Mutating a minibinder against an SHSP domain-containing protein

The target is an SHSP domain-containing protein from a Vulcanimicrobiota bacterium.

Target sequence: MEFVIRGRCGRFEPNADAFLDEEREALVVTLEVAGVAPDSIRLAVEADRLLVAGRRFDTLPQRRGSFVLKEIAFGEFGREFTLPVPVDLERTSATYLDGLLSIVLPIAATAYIPTARTDVRIIVQRIVI

Starting binder sequence: GPDDLDPDADWFLLFREGKPPLLFFITQEDGEPLPEAFKDEFDAALLRIAREVDDPAEIERRAKRAARRLARKHGLSLKSIEMLQ

Modelled complex:
Amino acid sequence: MEFVIRGRCGRFEPNADAFLDEEREALVVTLEVAGVAPDSIRLAVEADRLLVAGRRFDTLPQRRGSFVLKEIAFGEFGREFTLPVPVDLERTSATYLDGLLSIVLPIAATAYIPTARTDVRIIVQRIVI
Amino acid sequence: GPDDLDPDADWFLLFREGKPPLLFFITQEDGEPLPEAFKDEFDAALLRIAREVDDPAEIERRAKRAARRLARKHGLSLKSIEMLQ
Repeated sequence: MEFVIRGRCGRFEPNADAFLDEEREALVVTLEVAGVAPDSIRLAVEADRLLVAGRRFDTLPQRRGSFVLKEIAFGEFGREFTLPVPVDLERTSATYLDGLLSIVLPIAATAYIPTARTDVRIIVQRIVI
Repeated sequence: GPDDLDPDADWFLLFREGKPPLLFFITQEDGEPLPEAFKDEFDAALLRIAREVDDPAEIERRAKRAARRLARKHGLSLKSIEMLQ
């Protein structure tokens, strides 16, 4: 299967942690992506690299006024991580809560073949007000 | 790879089953983002090339030719087209 993921340098590059969780036997990747469209998230693994890509939309495109300060970045993003261990992308799960995207990548015993997913099931947790 | 050779670049990552991915960078002379239509058409071009050709060097040549053709179609001036492996 062939596919393309794209983005732009120097625009939106979310902060991220990658944590090797020994108890769950998984790599847990957490990204600060408040405002992300969850259905835009794409994951790809090649050799020892993981790419996480997605898109964050600015929902106020026609505002009256001028920015006094403008620091929030919008648009497509991508983050690449070096994998310390092989992972099983087929068993990957993700949760989005309070602007944090947490991706749980179970550790695999075998060398991995490049794989991509565009259908990652993201569980969106909402706080009812 | 190289840290952000150009902060104004658009990037495209082509995945092919069982093969190393190929990463392309395209920069306009004015540093503006590529139009969405250009990016959609370049994605499609990369997919067509990948279905016909396995050799990364030939993929690179055809991808660069496609990007130049699309730039002319969209009235753009490209500063650089690069592929990393």

All structures and binding outcomes here are computed predictions, and none comes from an experiment.

1. L13Y changes the first strand of the starting binder, our initial reference, which cannot be placed reliably on the target. Predicted affinity shows no real departure from the reference. The variant's placement is also uncertain, so no contacts can be interpreted, and the mutation is set aside.

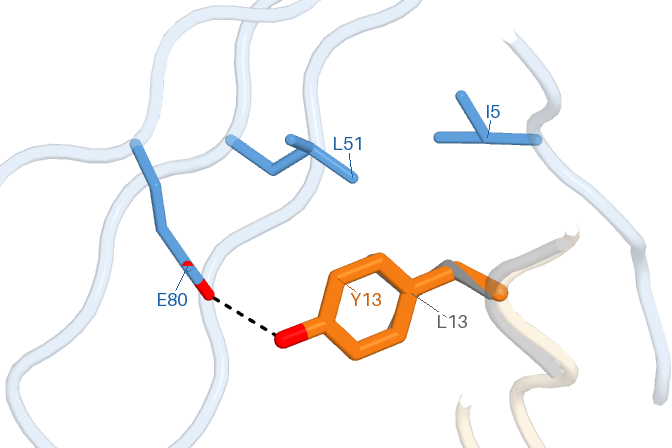
Binder mutation L13Y is shown with target I5, L51 and E80, with the old side chain gray, the new one orange and target residues blue. Here and below, any dashes link polar atoms that lie close in one sampled model; the text goes by what most predictions agree on, which may be fewer bonds.

2. L13Y+E17N+D43E alters the binder's first strand, a loop and the first helix, where the old contacts are unknown. Modelled binding strength seems level with the reference, which stays. Contacts do emerge: Y13 pairs its backbone with target I5 and rests on target L51, N17 hydrogen-bonds to the backbone of target M1, and E43 meets target V4 and forms a salt bridge with target R6. Plausible contacts need not bring a gain.

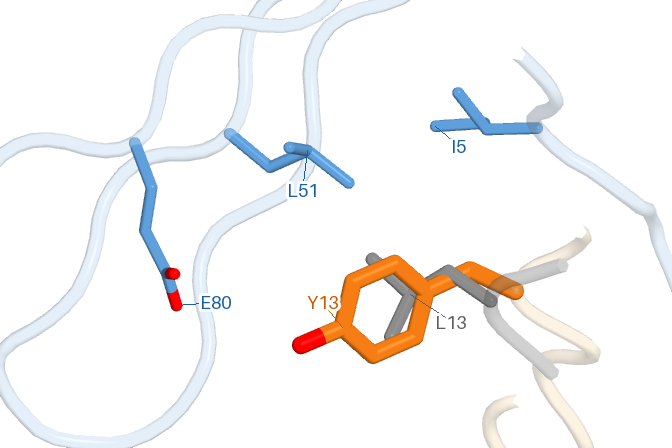
Binder mutation L13Y is shown with target I5, L51 and E80.

3. P2L+D8N+L13Y+E17N combines the strand mutation with three loop mutations, again with no old contacts to compare. Its computed binding is judged better, and it becomes the reference. L2 lies against target G78 and E80 and hydrogen-bonds to the latter through its backbone, while the N8 backbone bonds to target R8. Y13 pairs with target I5, leans on target L51 and hydrogen-bonds to target E80, and N17 only grazes target M1. Since L13Y and E17N appeared earlier without a gain, the new N-terminal residues may help seat the strand, though neither is tested alone.

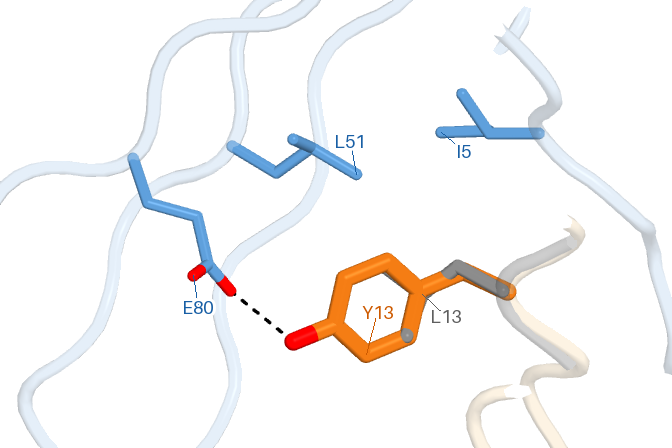
Binder mutation L13Y appears beside target I5, L51 and E80.

4. L5I+D43E changes binder loop residue L5, which touches target C9, and helix residue D43, which contacts target V4 and forms a salt bridge with target R6. Once both are made, the binder is expected to grip more tightly, and both carry forward. The new residues keep those partners, while binder K39 loses a close approach to the like-charged target R6. Reduced repulsion may contribute, but the credit cannot be divided between the mutations.

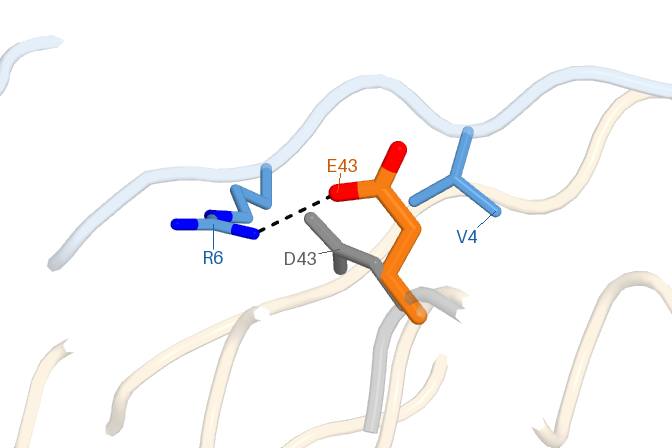
Binder mutation D43E is shown with target V4 and R6.

5. G1A+P7A+F15W+K19E replaces three binder loop residues that only brush the target, along with strand residue F15, which nestles among target F3, I5, A44, L51 and A116. The predicted outcome is a loss of affinity, so the reference stands. W15 keeps its backbone pairing with target F3 but trades target I5 and A116 for the charged E46 and R49. E19 makes a backbone hydrogen bond to target E46, and binder W11 loses target L51. The larger ring may fit this hydrophobic patch poorly, although the other mutations could share the blame.

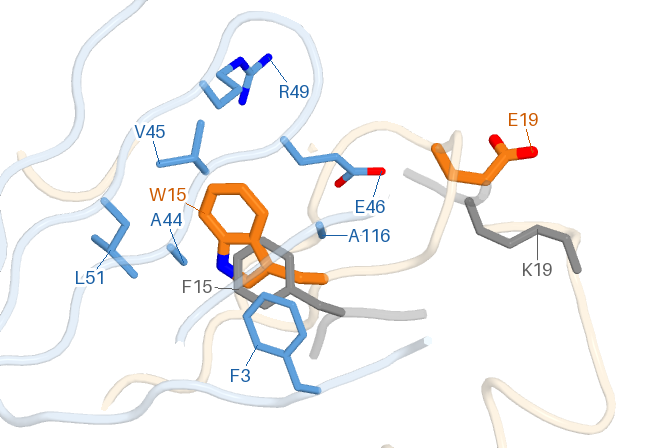
Binder mutations F15W and K19E are shown with target F3, A44, E46, R49, L51 and A116.

6. Y13R+E32A replaces the binder tyrosine lying against target L51 and E80, and a loop glutamate that skims target R8. Per the model, the pair probably lowers affinity, and it is dropped. R13 keeps only the backbone pairing with target I5, forming no salt bridge with target E80, and binder L2 and I5 also lose contacts. A32 still skims target R8, so the missing ring is the likelier cause.

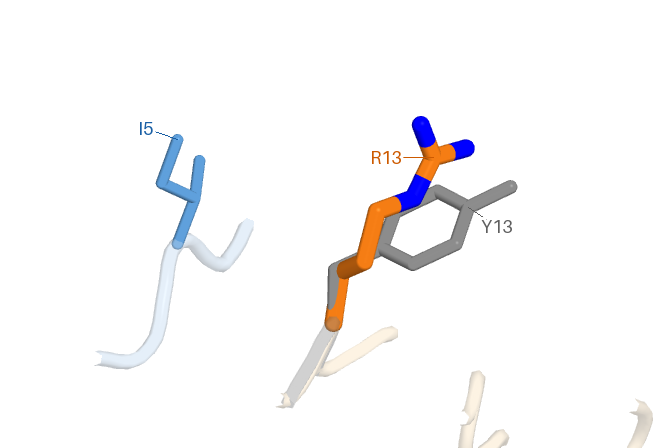
Binder mutation Y13R is shown with target I5, with the old binder laid onto the new pose.

7. E36L removes a glutamate in the binder's first helix that forms salt bridges with target R6 and R55 but sits near the like-charged target E76. Predicted affinity is essentially that of the reference, which stays. L36 hardly reaches those residues, while binder P7 gains a backbone hydrogen bond with target G10 and binder P33 meets target R11. The lost attraction may be offset by relieved repulsion and these new contacts.

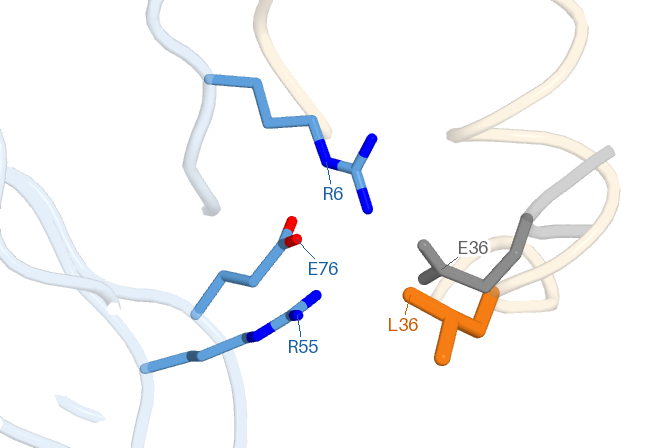
Binder mutation E36L is shown with target R6, R55 and E76.

8. F25W enlarges a residue in the binder's second strand that has no lasting contact with the target. Modelled binding seems stronger than for the reference, and W25 is kept. It has no lasting contact either, but the backbones of binder P7 and target G10 now pair. The tryptophan may act through the binder's own fold. That same bond appears in variant 7 without a gain, so the contacts do not fully explain the result.

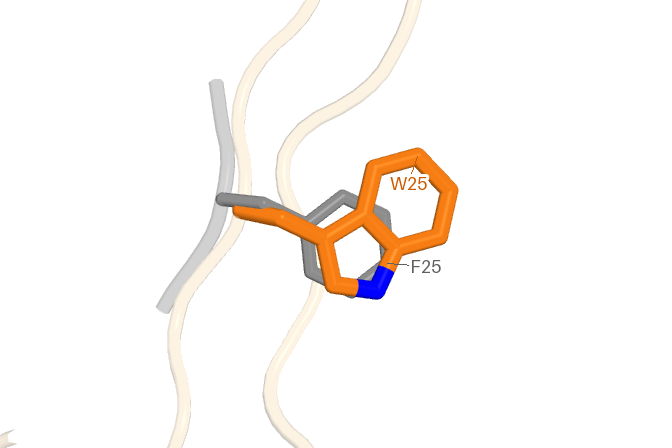
Binder mutation F25W is shown, with no target residue near enough to draw.

9. N8P+F15R changes binder N8, whose backbone bonds to target R8, and F15, seated among target F3, I5, A44 and L51. Against the reference, its computed binding is judged far worse, and it is discarded. R15 gains a salt bridge with target E46 and hydrogen bonds to the backbones of target V45 and T115, but leaves target I5, A44 and L51. P8, lacking an amide hydrogen, loses the bond to target R8. The new polar contacts apparently cannot repay these losses.

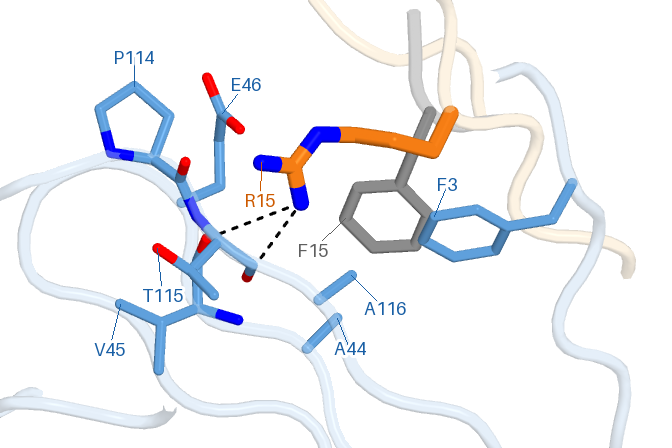
Binder mutation F15R is shown with target F3, A44, V45, E46, P114 and T115.

10. A9L+N17E+K39R alters binder A9, backbone-paired with target C9; N17, which grazes target M1; and helix residue K39, which lies along target R6 and forms a salt bridge with target E76. With these made, the binder is expected to grip far more loosely, so none is kept. L9 retains its pairing and E17 bonds to the backbone of target M1. R39 keeps the salt bridge but crowds the positive target R6 and R8, while binder L2 and P7 lose hydrogen bonds. Repulsion among arginines is one plausible cause.

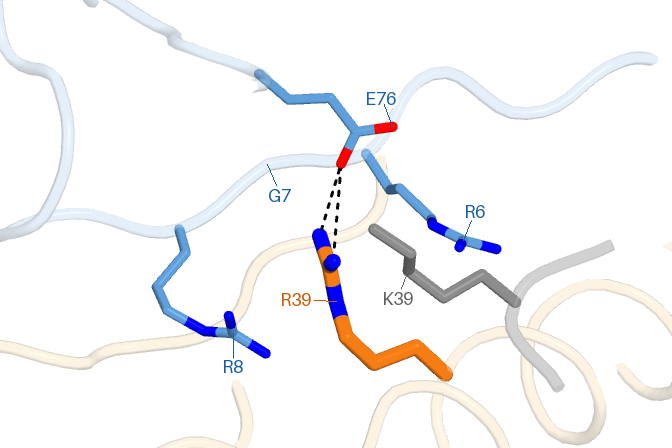
Binder mutation K39R is shown with target R6, G7, R8 and E76.

11. L2A+K39V shortens binder L2, which rests on target G78 and E80, and K39, the partner of target R6 and E76. The predicted outcome is a large loss of affinity, leaving the reference in place. The variant cannot be positioned reliably. Losing both the leucine's packing and the lysine's charge could be responsible, but there are no contacts to confirm it.

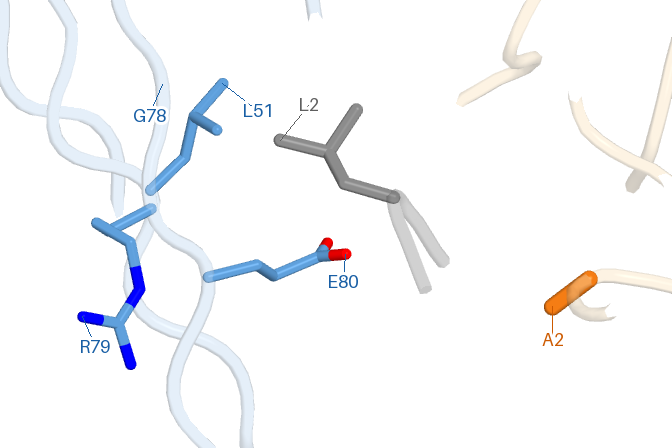
Binder mutation L2A is shown with target L51, G78, R79 and E80, with the variant laid onto the earlier design's pose.

12. E36L+V53A+E60R revisits the binder glutamate beside target R6, R55 and E76, and adds loop and second-helix positions with no persistent target contact. Per the model, the combination probably boosts affinity, and it becomes the reference. L36 now settles against target F57, a suitable hydrophobic partner, while A53 and R60 stay off the interface and binder L2 loses target G78. E36L alone is neutral in variant 7, so the gain may depend on its companions or on binder W25.

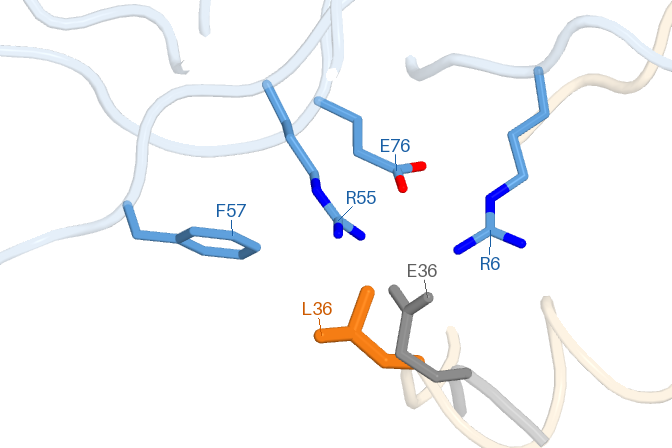
Binder mutation E36L is shown with target R6, R55, F57 and E76.

13. W11I+D40Q+L47Y changes the binder's first strand and first helix. W11 covers target I5 through R8, L51 and G78, D40 forms a salt bridge with target R6, and L47 lies over target E2, F3 and V4. Predicted affinity declines steeply from the reference, which is retained. No dependable placement remains. Removing a broad aromatic surface and a complementary charge is probably costly, but the three effects cannot be separated.

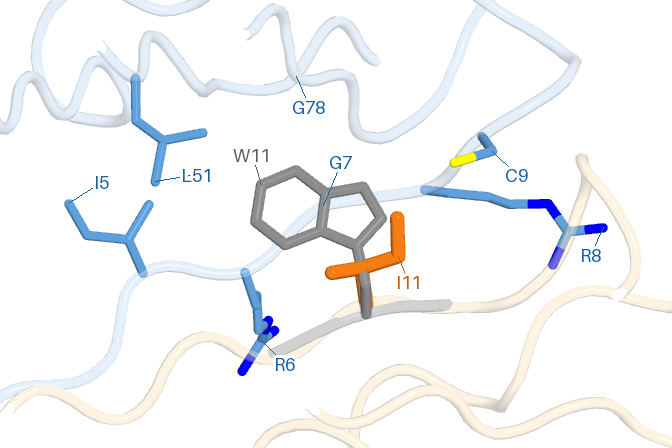
Binder mutation W11I is shown with target I5 through C9, L51 and G78, with the variant laid onto the earlier design's pose.

14. Y13L+K39L replaces binder Y13, which contacts target L51 and E80, and K39, which contacts target R6 and E76. Modelled binding strength seems far lower than for the reference, and the pair is dropped. L13 keeps only its backbone pairing with target I5, and L39 still touches target R6 but has no salt bridge. Binder L2 and P7 lose contacts too. Leucine can replace neither a hydroxyl nor a charge, which may explain the decline.

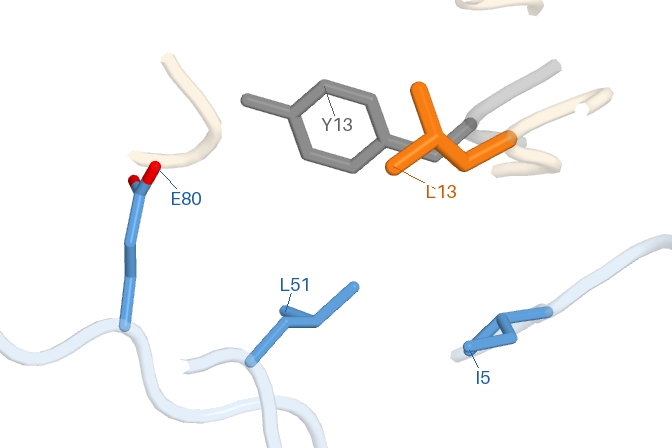
Binder mutation Y13L is shown with target I5, L51 and E80.

15. L2M+W11T+K19M changes binder L2, beside target E80; W11, spread along the target's I5 to R8 strand; and K19, which brushes target R117. Its computed binding is judged far worse than that of the reference, which stands. The variant has no trustworthy placement. As in variant 13, a small beta-branched residue replaces the tryptophan, suggesting that the large ring matters, although neither variant isolates it.

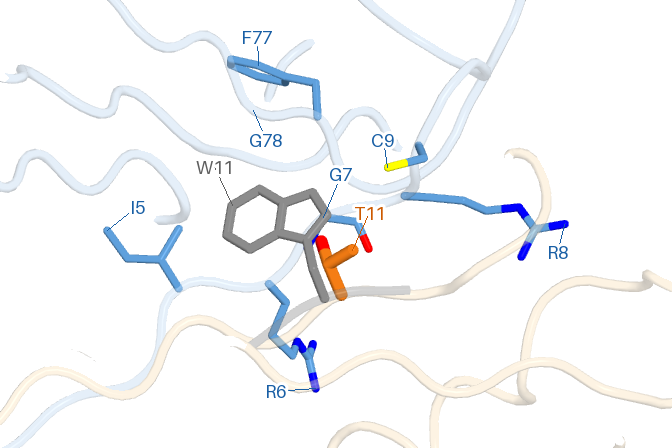
Binder mutation W11T is shown with target I5 through C9, F77 and G78.

16. G1D+I5K+K19A+L47Y alters the binder's lightly engaged G1 and K19, along with binder I5, on target C9, and L47, on target E2, F3 and V4. Once these are made, the binder is expected to hold far more loosely, and none carries forward. D1 forms a salt bridge with target R49 but nears the like-charged target E80, and Y47 adds a hydrogen bond to the backbone of target V4. K5 and A19 disengage, while binder Y13 and L36 lose packing against target E80 and F57, respectively. Lost packing may outweigh the polar gains.

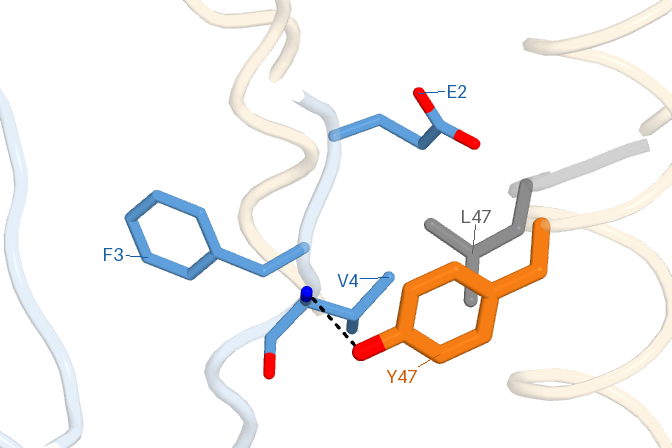
Binder mutation L47Y is shown with target E2, F3 and V4.

17. D10L+P20M replaces binder strand residue D10, salt-bridged to target R8 though close to target E76, and loop residue P20, which leans on target R117. The predicted outcome is a large loss of affinity, and the reference is kept. The placement becomes uncertain, so contacts cannot settle the cause. The missing charge pair and a more flexible loop are both candidates.

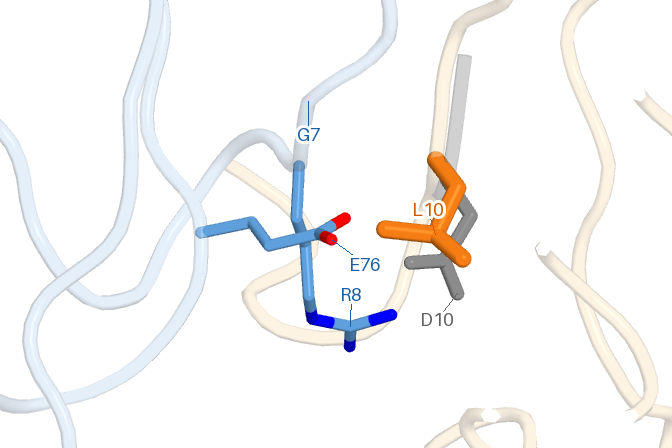
Binder mutation D10L is shown with target G7, R8 and E76, with the variant laid onto the earlier design's pose.

The best design overall is variant 12, which carries P2L+L5I+D8N+L13Y+E17N+F25W+E36L+D43E+V53A+E60R. It is predicted to bind far better than the start, with a confidently modelled interface.

Final binder sequence: GLDDIDPNADWFYLFRNGKPPLLFWITQEDGEPLPLAFKDEFEAALLRIAREADDPAEIRRRAKRAARRLARKHGLSLKSIEMLQ

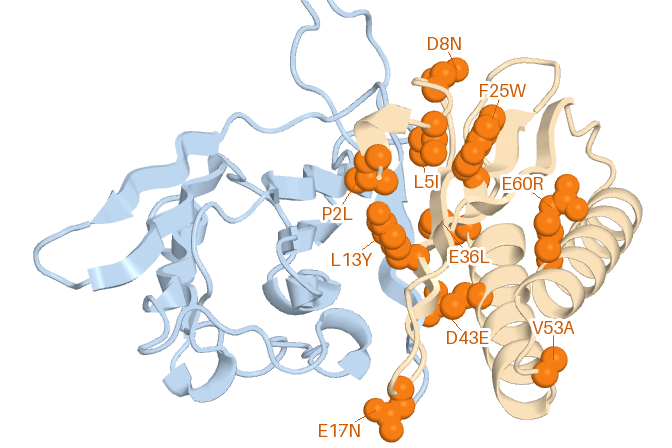
The whole final complex is shown with the target pale blue, the binder pale orange and side chains that differ from the start as orange spheres.

The predictions favor a binder whose first strand and preceding loop pair, backbone to backbone, with the target from F3 to G10, through binder positions 7, 9, 11, 13 and 15. Aromatic side chains appear to secure this pairing: W11 across the target strand, Y13 reaching target L51 and E80, and F15 in the hydrophobic patch around target F3 and A44. Aliphatic residues suit the edges, with binder L2 by target E80, binder I5 on target C9, L36 on target F57 and L47 over target F3 and V4.

The favored charges complement the target's, with binder D10 facing target R8, D40 and E43 facing target R6, and K39 facing target E76. Away from the interface, tryptophan is favored over phenylalanine at binder position 25.

The predictions discourage shrinking binder W11, removing the Y13 ring, putting tryptophan or arginine at 15, tyrosine at 47, proline at 8 or lysine at 5, and replacing D10 or K39, the latter even with arginine. Each of these cautions comes from variants with several mutations, so the role of any one position remains an inference.